# Antibody swaps against a nuclear transport factor 2 family protein

The target was a nuclear transport factor 2 family protein from Alphaproteobacteria: MSNALEDIRETLGAYFDALYFCDADRLSRVFHSAAVYATPDENPFLHRTMTEYFPIVAARQSGSSRNEARRDHIEAIDIAADNIALARVRCTIGTRDFLDFLTLVHVDGKWRIIAKVFKIIEHKQ

The starting antibody Fv, numbered sequentially along each chain, was: VH: QVQLQQSGPGLVKPSQTLSLTCGISGDSLDNDDALWNWLRQSPSRGLEWLGRTYYYGSWQNDYAVSMKSRITINPDTSRNQFSLQLNSVTPEDTAVYYCARGADDDFGAPIAALDVWGRGTLVTVSS VL: QSVLTQPPSASGTPGQRVTISCSGSSSNIVILLVNWYQQVPGKPPKLLIYYNNERHSGVSDRFSGSKSGTSASLAISGLQSEDEADYYCEAVVKGDFYNVFGGGTKLTVL

Predicted starting complex, target first:
């Protein structure tokens, strides 16, 4: 018997792994196909569909190939009504740190990300 | 507005080193959202990417596999410019050489669109 | 060695829609991201489309890009005489992190 919190942690772990390895196939399994990707930190405002976002991730030079240290973690998870959740997570991609607000839905027995709204925190030296 | 100004000799003798310089105005060479590229174009080979330099925690270089043994690209932050050296040239290296900026708009040093180009420098390799 | 194949030429009359293809030279080549450039004779290339279908700033909406599997396409609607130029695709293919260019397509407006 799985519980929602453990299932959500598993989805978020796979999300972090997919980004670290730039593995778009793994990424496509943790996102809902209708999900949105957006940040106000770009000008013009950056908004992407999943069919736009996944090829970009696949084209990146991965943190694994650069032997970068993993700096990803979950700060908070809020679950409502057994089928929606919010997660606040942090990760590092290259020289940049990110704060992600993730909205998750439980559909067809799986927790999937339906929105990724993020902020770029800083560039590292 | 960002502009790239190329300079260097247009005639090089076989077996010598081709040297070109690209000056940057309106941007900084150490902009970590940018990749600084060299390309060339000839009727027989079309457009060819040669290599790039960029700042990603430290200065990085990527070179085309076919060019690795002969090519060097050097950043010079004090002059806000970057250079191309291609050793041991032959007449097959005759081409118009371009510098170009690639702007990375999705977080890392992947392939970026080449949104600013220099005017090009014809380099002829001939005795 | 050409990784990407473009037709060497294309033509149309003013007002027509023309497409220019860009495909991997073998079935094993998976195209991830495609940029398109216009080059008028005597000038450097100019970015038109990036990341498959995004128009660069100032580019007319008569230009559009698409990608499907192992191929990509640039479409020019409402063809005009000033569209006469060479057109190049540039792509990231799966397994590579470097730019590769197609051989170019010379577009003639009749």

All structures and outcomes here are a model's predictions, unverified by experiment.

## The contact loops of both chains

The first mutant combined heavy-chain Tyr56Gln with light-chain Leu33Met. Tyr56 had rested against target Arg66 and Gly94, hydrogen-bonding to the glycine's backbone, while Leu33 lay on target Pro55, Ile56 and Ala59. Predicted binding was far weaker. The model could not place the antibody reliably, and either swap could have been responsible.

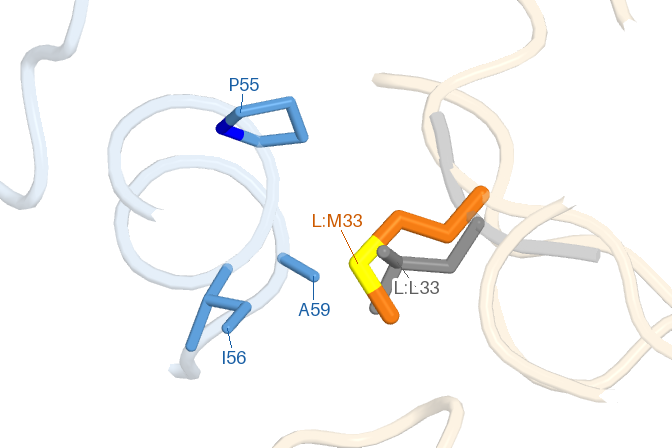
Light-chain Leu33Met beside target Pro55, Ile56 and Ala59, with the old side chain gray, the new one orange and target residues blue. The close-ups each come from a single predicted structure, whose polar contacts are dashed; the text goes by what most predictions agree on, which may be fewer bonds.

Next came heavy-chain Asp106Arg with light-chain Asn53Phe. Asp106 had formed salt bridges with target Arg48 and Arg60, hydrogen-bonded to Tyr37 and touched Ile56; Asn53 only grazed target Glu52. Predicted binding hardly changed, so the parent sequence stayed. Arg106 paired with target Glu42 but sat near the like charge of Arg96, and Phe53 leaned on Glu52. These contacts, plus a bridge from heavy-chain Asp105 to target Arg60, may have offset the losses.

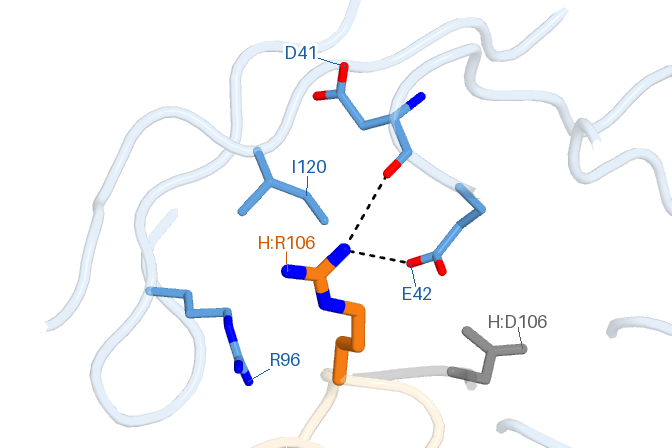
Heavy-chain Asp106Arg near target Glu42 and Arg96, with the old binder overlaid on the new pose.

Heavy-chain Asp106Ser removed the same acid, alongside light-chain Leu32Phe, where leucine had covered target Ala58 and Ala59. This mutant was predicted to bind far more weakly, and no dependable pose emerged. Serine may have been too short to replace the lost bridges, or phenylalanine too bulky for the alanine patch.

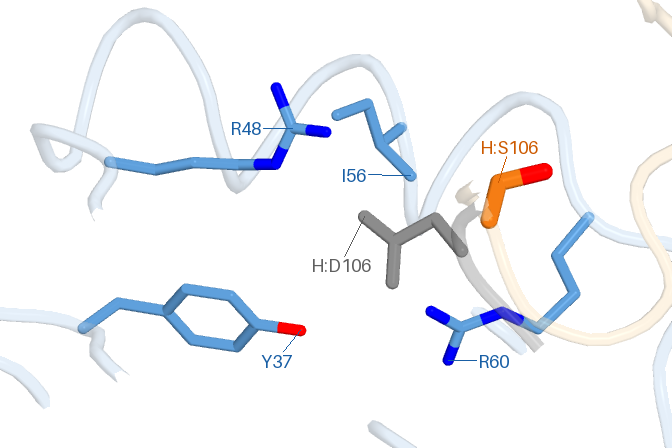
Heavy-chain Asp106Ser with target Tyr37, Arg48, Ile56 and Arg60.

At those same positions, heavy-chain Asp106Glu was paired with light-chain Leu32Val. The score was about level with the parent sequence, and neither was kept. Glu106 still engaged target Tyr37 and Arg48 and reached Glu42 and Leu46, while heavy-chain Asp105 took over the bridge to target Arg60. Val32 touched both alanines and target Pro55, suggesting that a smaller hydrophobic residue fitted there.

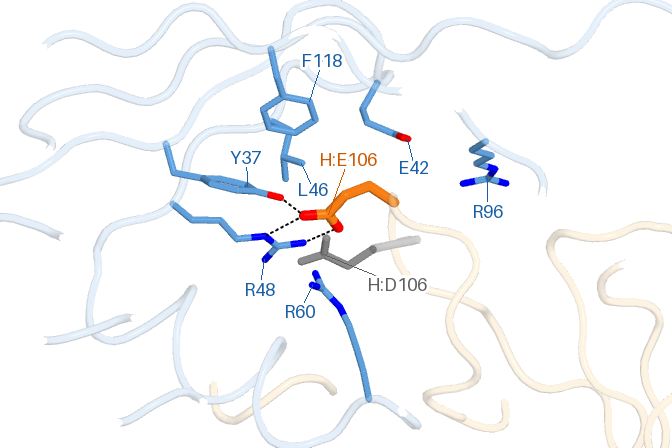
Heavy-chain Asp106Glu among target Tyr37, Glu42, Leu46, Arg48 and Arg60.

Heavy-chain Tyr54Ile and light-chain Leu33Val changed a tyrosine that brushed target Gln61 and Arg66 and the leucine on Pro55, Ile56 and Ala59. The pair was predicted to destabilize the complex greatly, leaving its arrangement uncertain. Valine may have filled the leucine's place poorly, though the tyrosine swap could also have mattered.

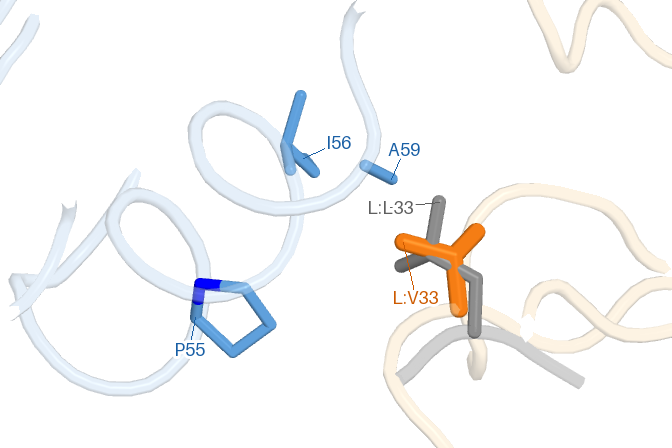
Light-chain Leu33Val beside target Pro55, Ile56 and Ala59.

## The heavy chain around target Arg96

Two lysines entered with heavy-chain Asp32Lys and Phe107Lys. Asp32 had skimmed target Thr95, Arg96 and His123, whereas Phe107 nestled against target Glu42, Arg96, Phe98, Phe118 and Ile120. Predicted binding was essentially unchanged, and the parent sequence stood. Both lysines approached the positive Arg96, but Lys32 bridged to target Glu122 and Lys107 still lay against Phe98 and Ile120. Its hydrocarbon stem apparently did part of the ring's job.

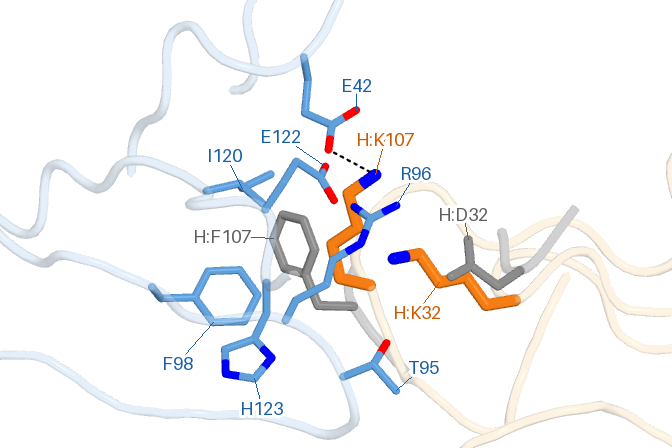
Heavy-chain Phe107Lys and Asp32Lys near target Arg96, Phe98, Ile120 and Glu122.

Heavy-chain Asp106Glu, at the acid bridging target Arg48 and Arg60, returned with light-chain His56Ala, at a position without steady target contact. Again the score barely moved, and nothing was carried forward. Ala56 made no lasting contact either. Glu106 now touched target Glu42 and hydrogen-bonded through backbone with Arg96, without its salt bridges, hinting that this loop could settle in several ways.

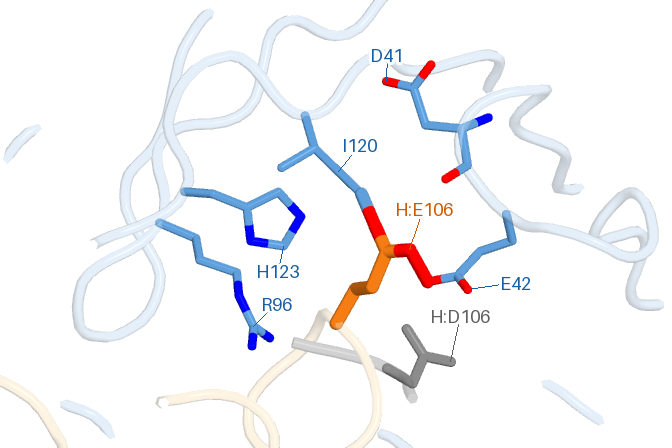
Heavy-chain Asp106Glu near target Glu42 and Arg96, with the old binder overlaid on the new pose.

## The light chain on the target helix

Light-chain Leu32Lys and Leu33Ile replaced both leucines covering target Pro55, Ile56, Ala58 and Ala59. The mutant was predicted to diminish binding sharply, and the model found no convincing placement. A charge on this nonpolar patch could have been costly, as could isoleucine's different branching.

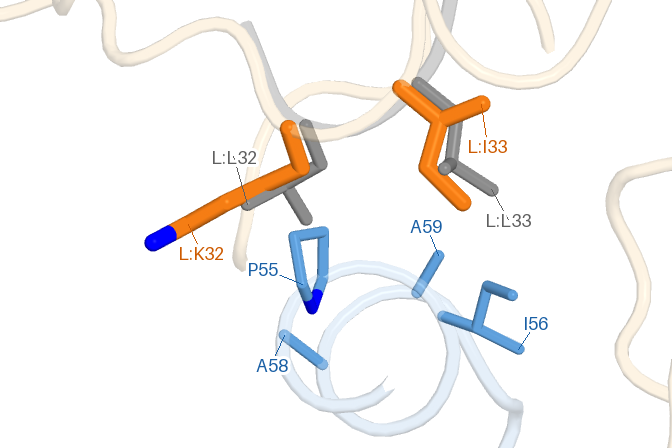
Light-chain Leu33Ile and Leu32Lys against target Pro55, Ile56, Ala58 and Ala59.

Light-chain Leu33Asp was then tested alone, on the spot facing target Pro55, Ile56 and Ala59. Predicted binding was much weaker, with no trustworthy pose. Aspartate resembles leucine in outline, but it would probably have had to shed water here without gaining a charged partner.

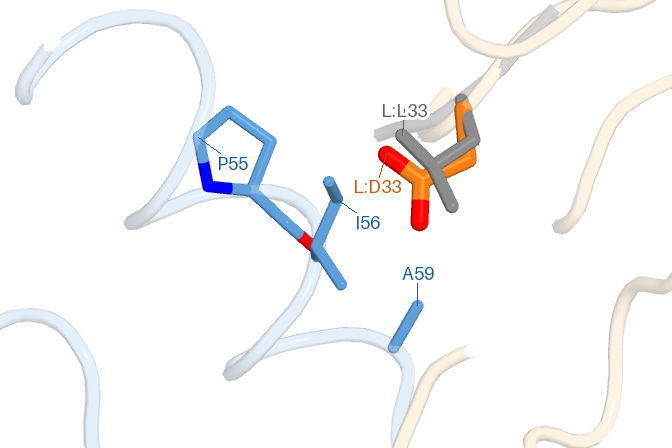
Light-chain Leu33Asp beside target Pro55, Ile56 and Ala59, with the mutant overlaid on the earlier pose.

## The target's Gly94 loop and Ala59 patch

Heavy-chain Gly57Phe, at a glycine that scarcely reached target Thr95, was combined with heavy-chain Asp106Glu, at the acid between target Arg48 and Arg60. This mutant was superior by the score and became the parent sequence. Phe57 covered target Gly94 and Thr95, Glu106 kept both salt bridges, and heavy-chain Tyr56 gained contact with target Glu68. Since Asp106Glu had been neutral in other pairings, the added ring was the likelier contributor, though it was never tested alone.

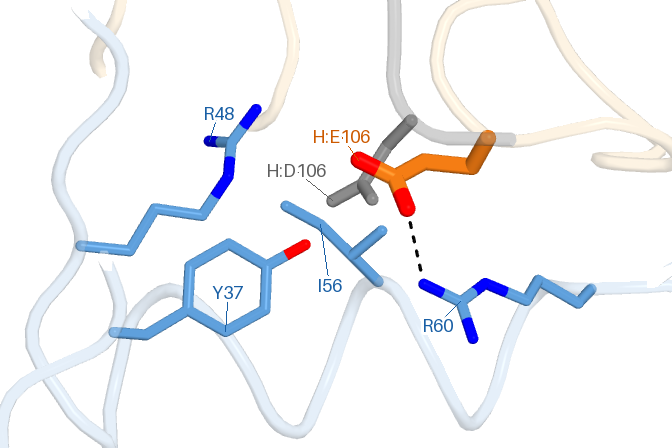
Heavy-chain Asp106Glu with target Tyr37, Arg48, Ile56 and Arg60.

On this background, light-chain Leu32His altered the leucine over target Ala58 and Ala59. That single swap was predicted to destabilize the complex severely, and the pose became unreliable. Considering valine, phenylalanine and lysine too, the position seemed to prefer a compact aliphatic side chain.

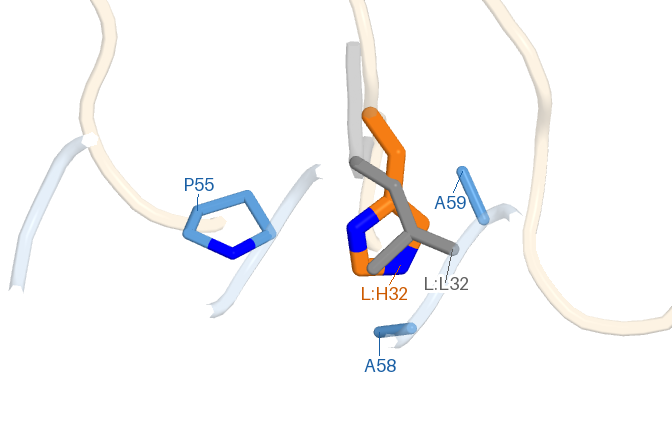
Light-chain Leu32His near target Pro55, Ala58 and Ala59, with the mutant overlaid on the earlier pose.

Heavy-chain Tyr56Trp came with heavy-chain Gly108Thr. Tyr56 had touched target Arg66, Glu68 and Gly94, hydrogen-bonding to Glu68; Gly108 just brushed target Arg60 and Gln61. The mutant was far inferior by the score. Yet Trp56 kept most of those contacts and Thr108 touched the target only lightly, so the contacts did not explain the drop. Losing glycine's flexibility was one possible cause.

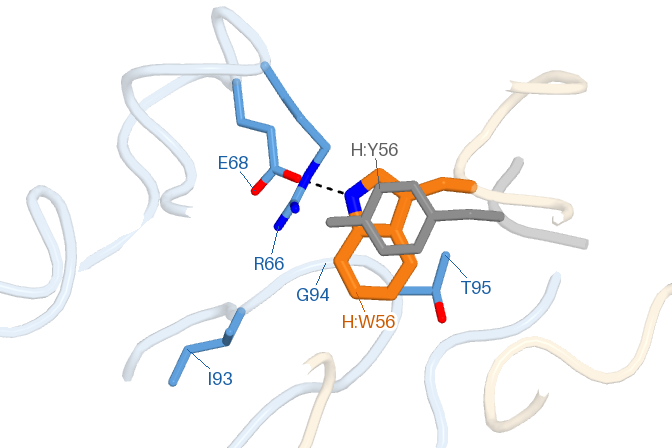
Heavy-chain Tyr56Trp among target Arg66, Glu68 and Gly94.

## The heavy-chain CDR3 around target Arg60

In the parent sequence, heavy-chain Asp32 now bridged to target Arg96, and Phe107 lay on target Arg96 and Phe98. Swapping them together, as Asp32Thr and Phe107Val, was predicted to boost binding, and both were carried forward. Thr32 had no steady contact, while Val107 tucked against target Arg60, Ile93 and Phe98. Heavy-chain Asp104 and Asp105 gained bridges to target Arg96 and Arg60, respectively. The smaller valine may have let the loop reseat, although neither swap was isolated.

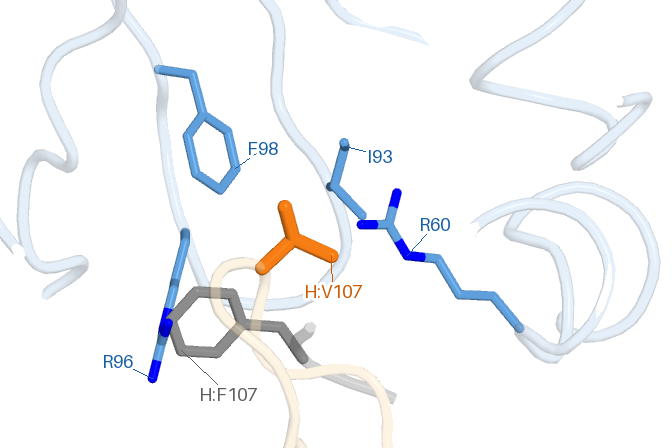
Heavy-chain Phe107Val near target Arg60, Ile93 and Phe98, with the old binder overlaid on the new pose.

Heavy-chain Asp105Lys and Val107Phe then changed that Arg60 partner and the valine touching target Arg60, Ile93 and Phe98. Predicted binding was weaker, so the parent sequence remained. Lys105 merely grazed target Glu42, Phe107 returned to Arg96 and Phe98, and heavy-chain Asp104 lost its bridge to target Arg96. Either the charge reversal or the restored bulk may have unsettled the loop.

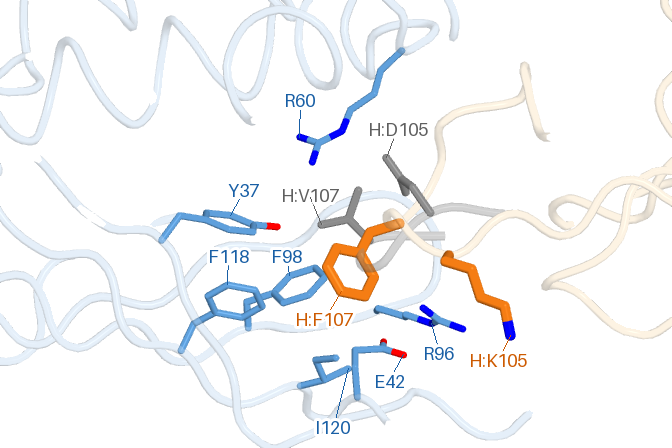
Heavy-chain Val107Phe and Asp105Lys near target Glu42, Arg60, Arg96 and Phe98.

Heavy-chain Pro110Thr replaced a proline that by now made only glancing contact with target Arg66. The mutant was predicted to bind more tightly and was kept. Thr110 hydrogen-bonded to target Gln61 and Arg66, and heavy-chain Ala109 formed a backbone-to-backbone hydrogen bond with Gln61. Threonine offers a hydroxyl and a backbone NH that proline lacks, and the new bonds probably outweighed the loss of heavy-chain Asp104's bridge to target Arg96.

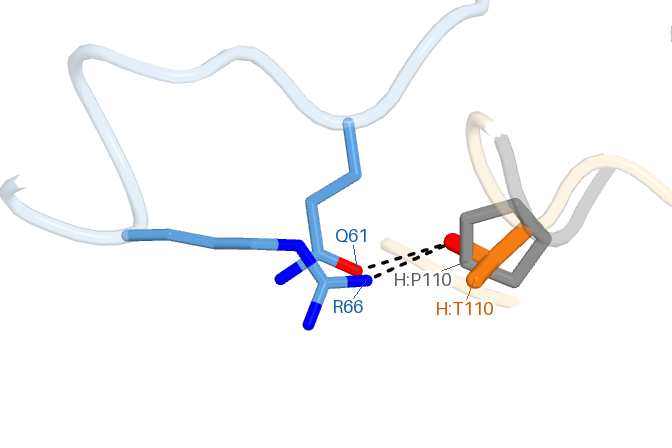
Heavy-chain Pro110Thr beside target Gln61 and Arg66.

## What the predictions favor

The best design carried heavy-chain Asp32Thr, Gly57Phe, Asp106Glu, Phe107Val and Pro110Thr, with the light chain unchanged. It had a confidently modelled interface and was far superior to the start by the score: VH: QVQLQQSGPGLVKPSQTLSLTCGISGDSLDNTDALWNWLRQSPSRGLEWLGRTYYYFSWQNDYAVSMKSRITINPDTSRNQFSLQLNSVTPEDTAVYYCARGADDEVGATIAALDVWGRGTLVTVSS VL: QSVLTQPPSASGTPGQRVTISCSGSSSNIVILLVNWYQQVPGKPPKLLIYYNNERHSGVSDRFSGSKSGTSASLAISGLQSEDEADYYCEAVVKGDFYNVFGGGTKLTVL

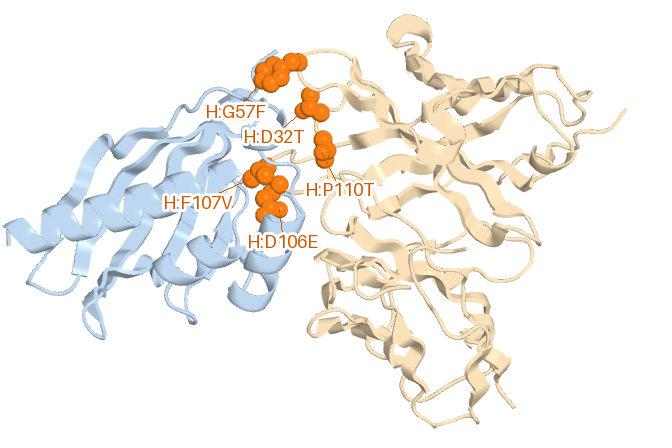
The final complex, with the target pale blue, the binder pale orange and side chains that differ from the start as orange spheres.

The predictions favored acids facing the target's arginines: heavy-chain Asp33 at Arg96, Asp105 at Arg60, and Glu106 at Arg48 and Arg60, joined by light-chain Glu54 at Arg48. Charge was not an absolute rule, since mutants with heavy-chain Arg106 or Lys107 held level.

Elsewhere on the heavy chain, the model favored the rings of Tyr56 and Phe57 over the target's Gly94 loop, a small hydrophobic residue at 107 against target Ile93 and Phe98, and a hydrogen-bonding threonine at 110 for target Gln61 and Arg66.

On the light chain, the target helix around Ala59 suited leucine at 33 and leucine or valine at 32. The clearest things to avoid were charged or polar residues there, shown by Leu33Asp and Leu32His alone. Every mutant altering light-chain Leu33 or heavy-chain Tyr56 had much weaker predicted binding, so both are best preserved, although Tyr56 was only ever changed alongside another residue.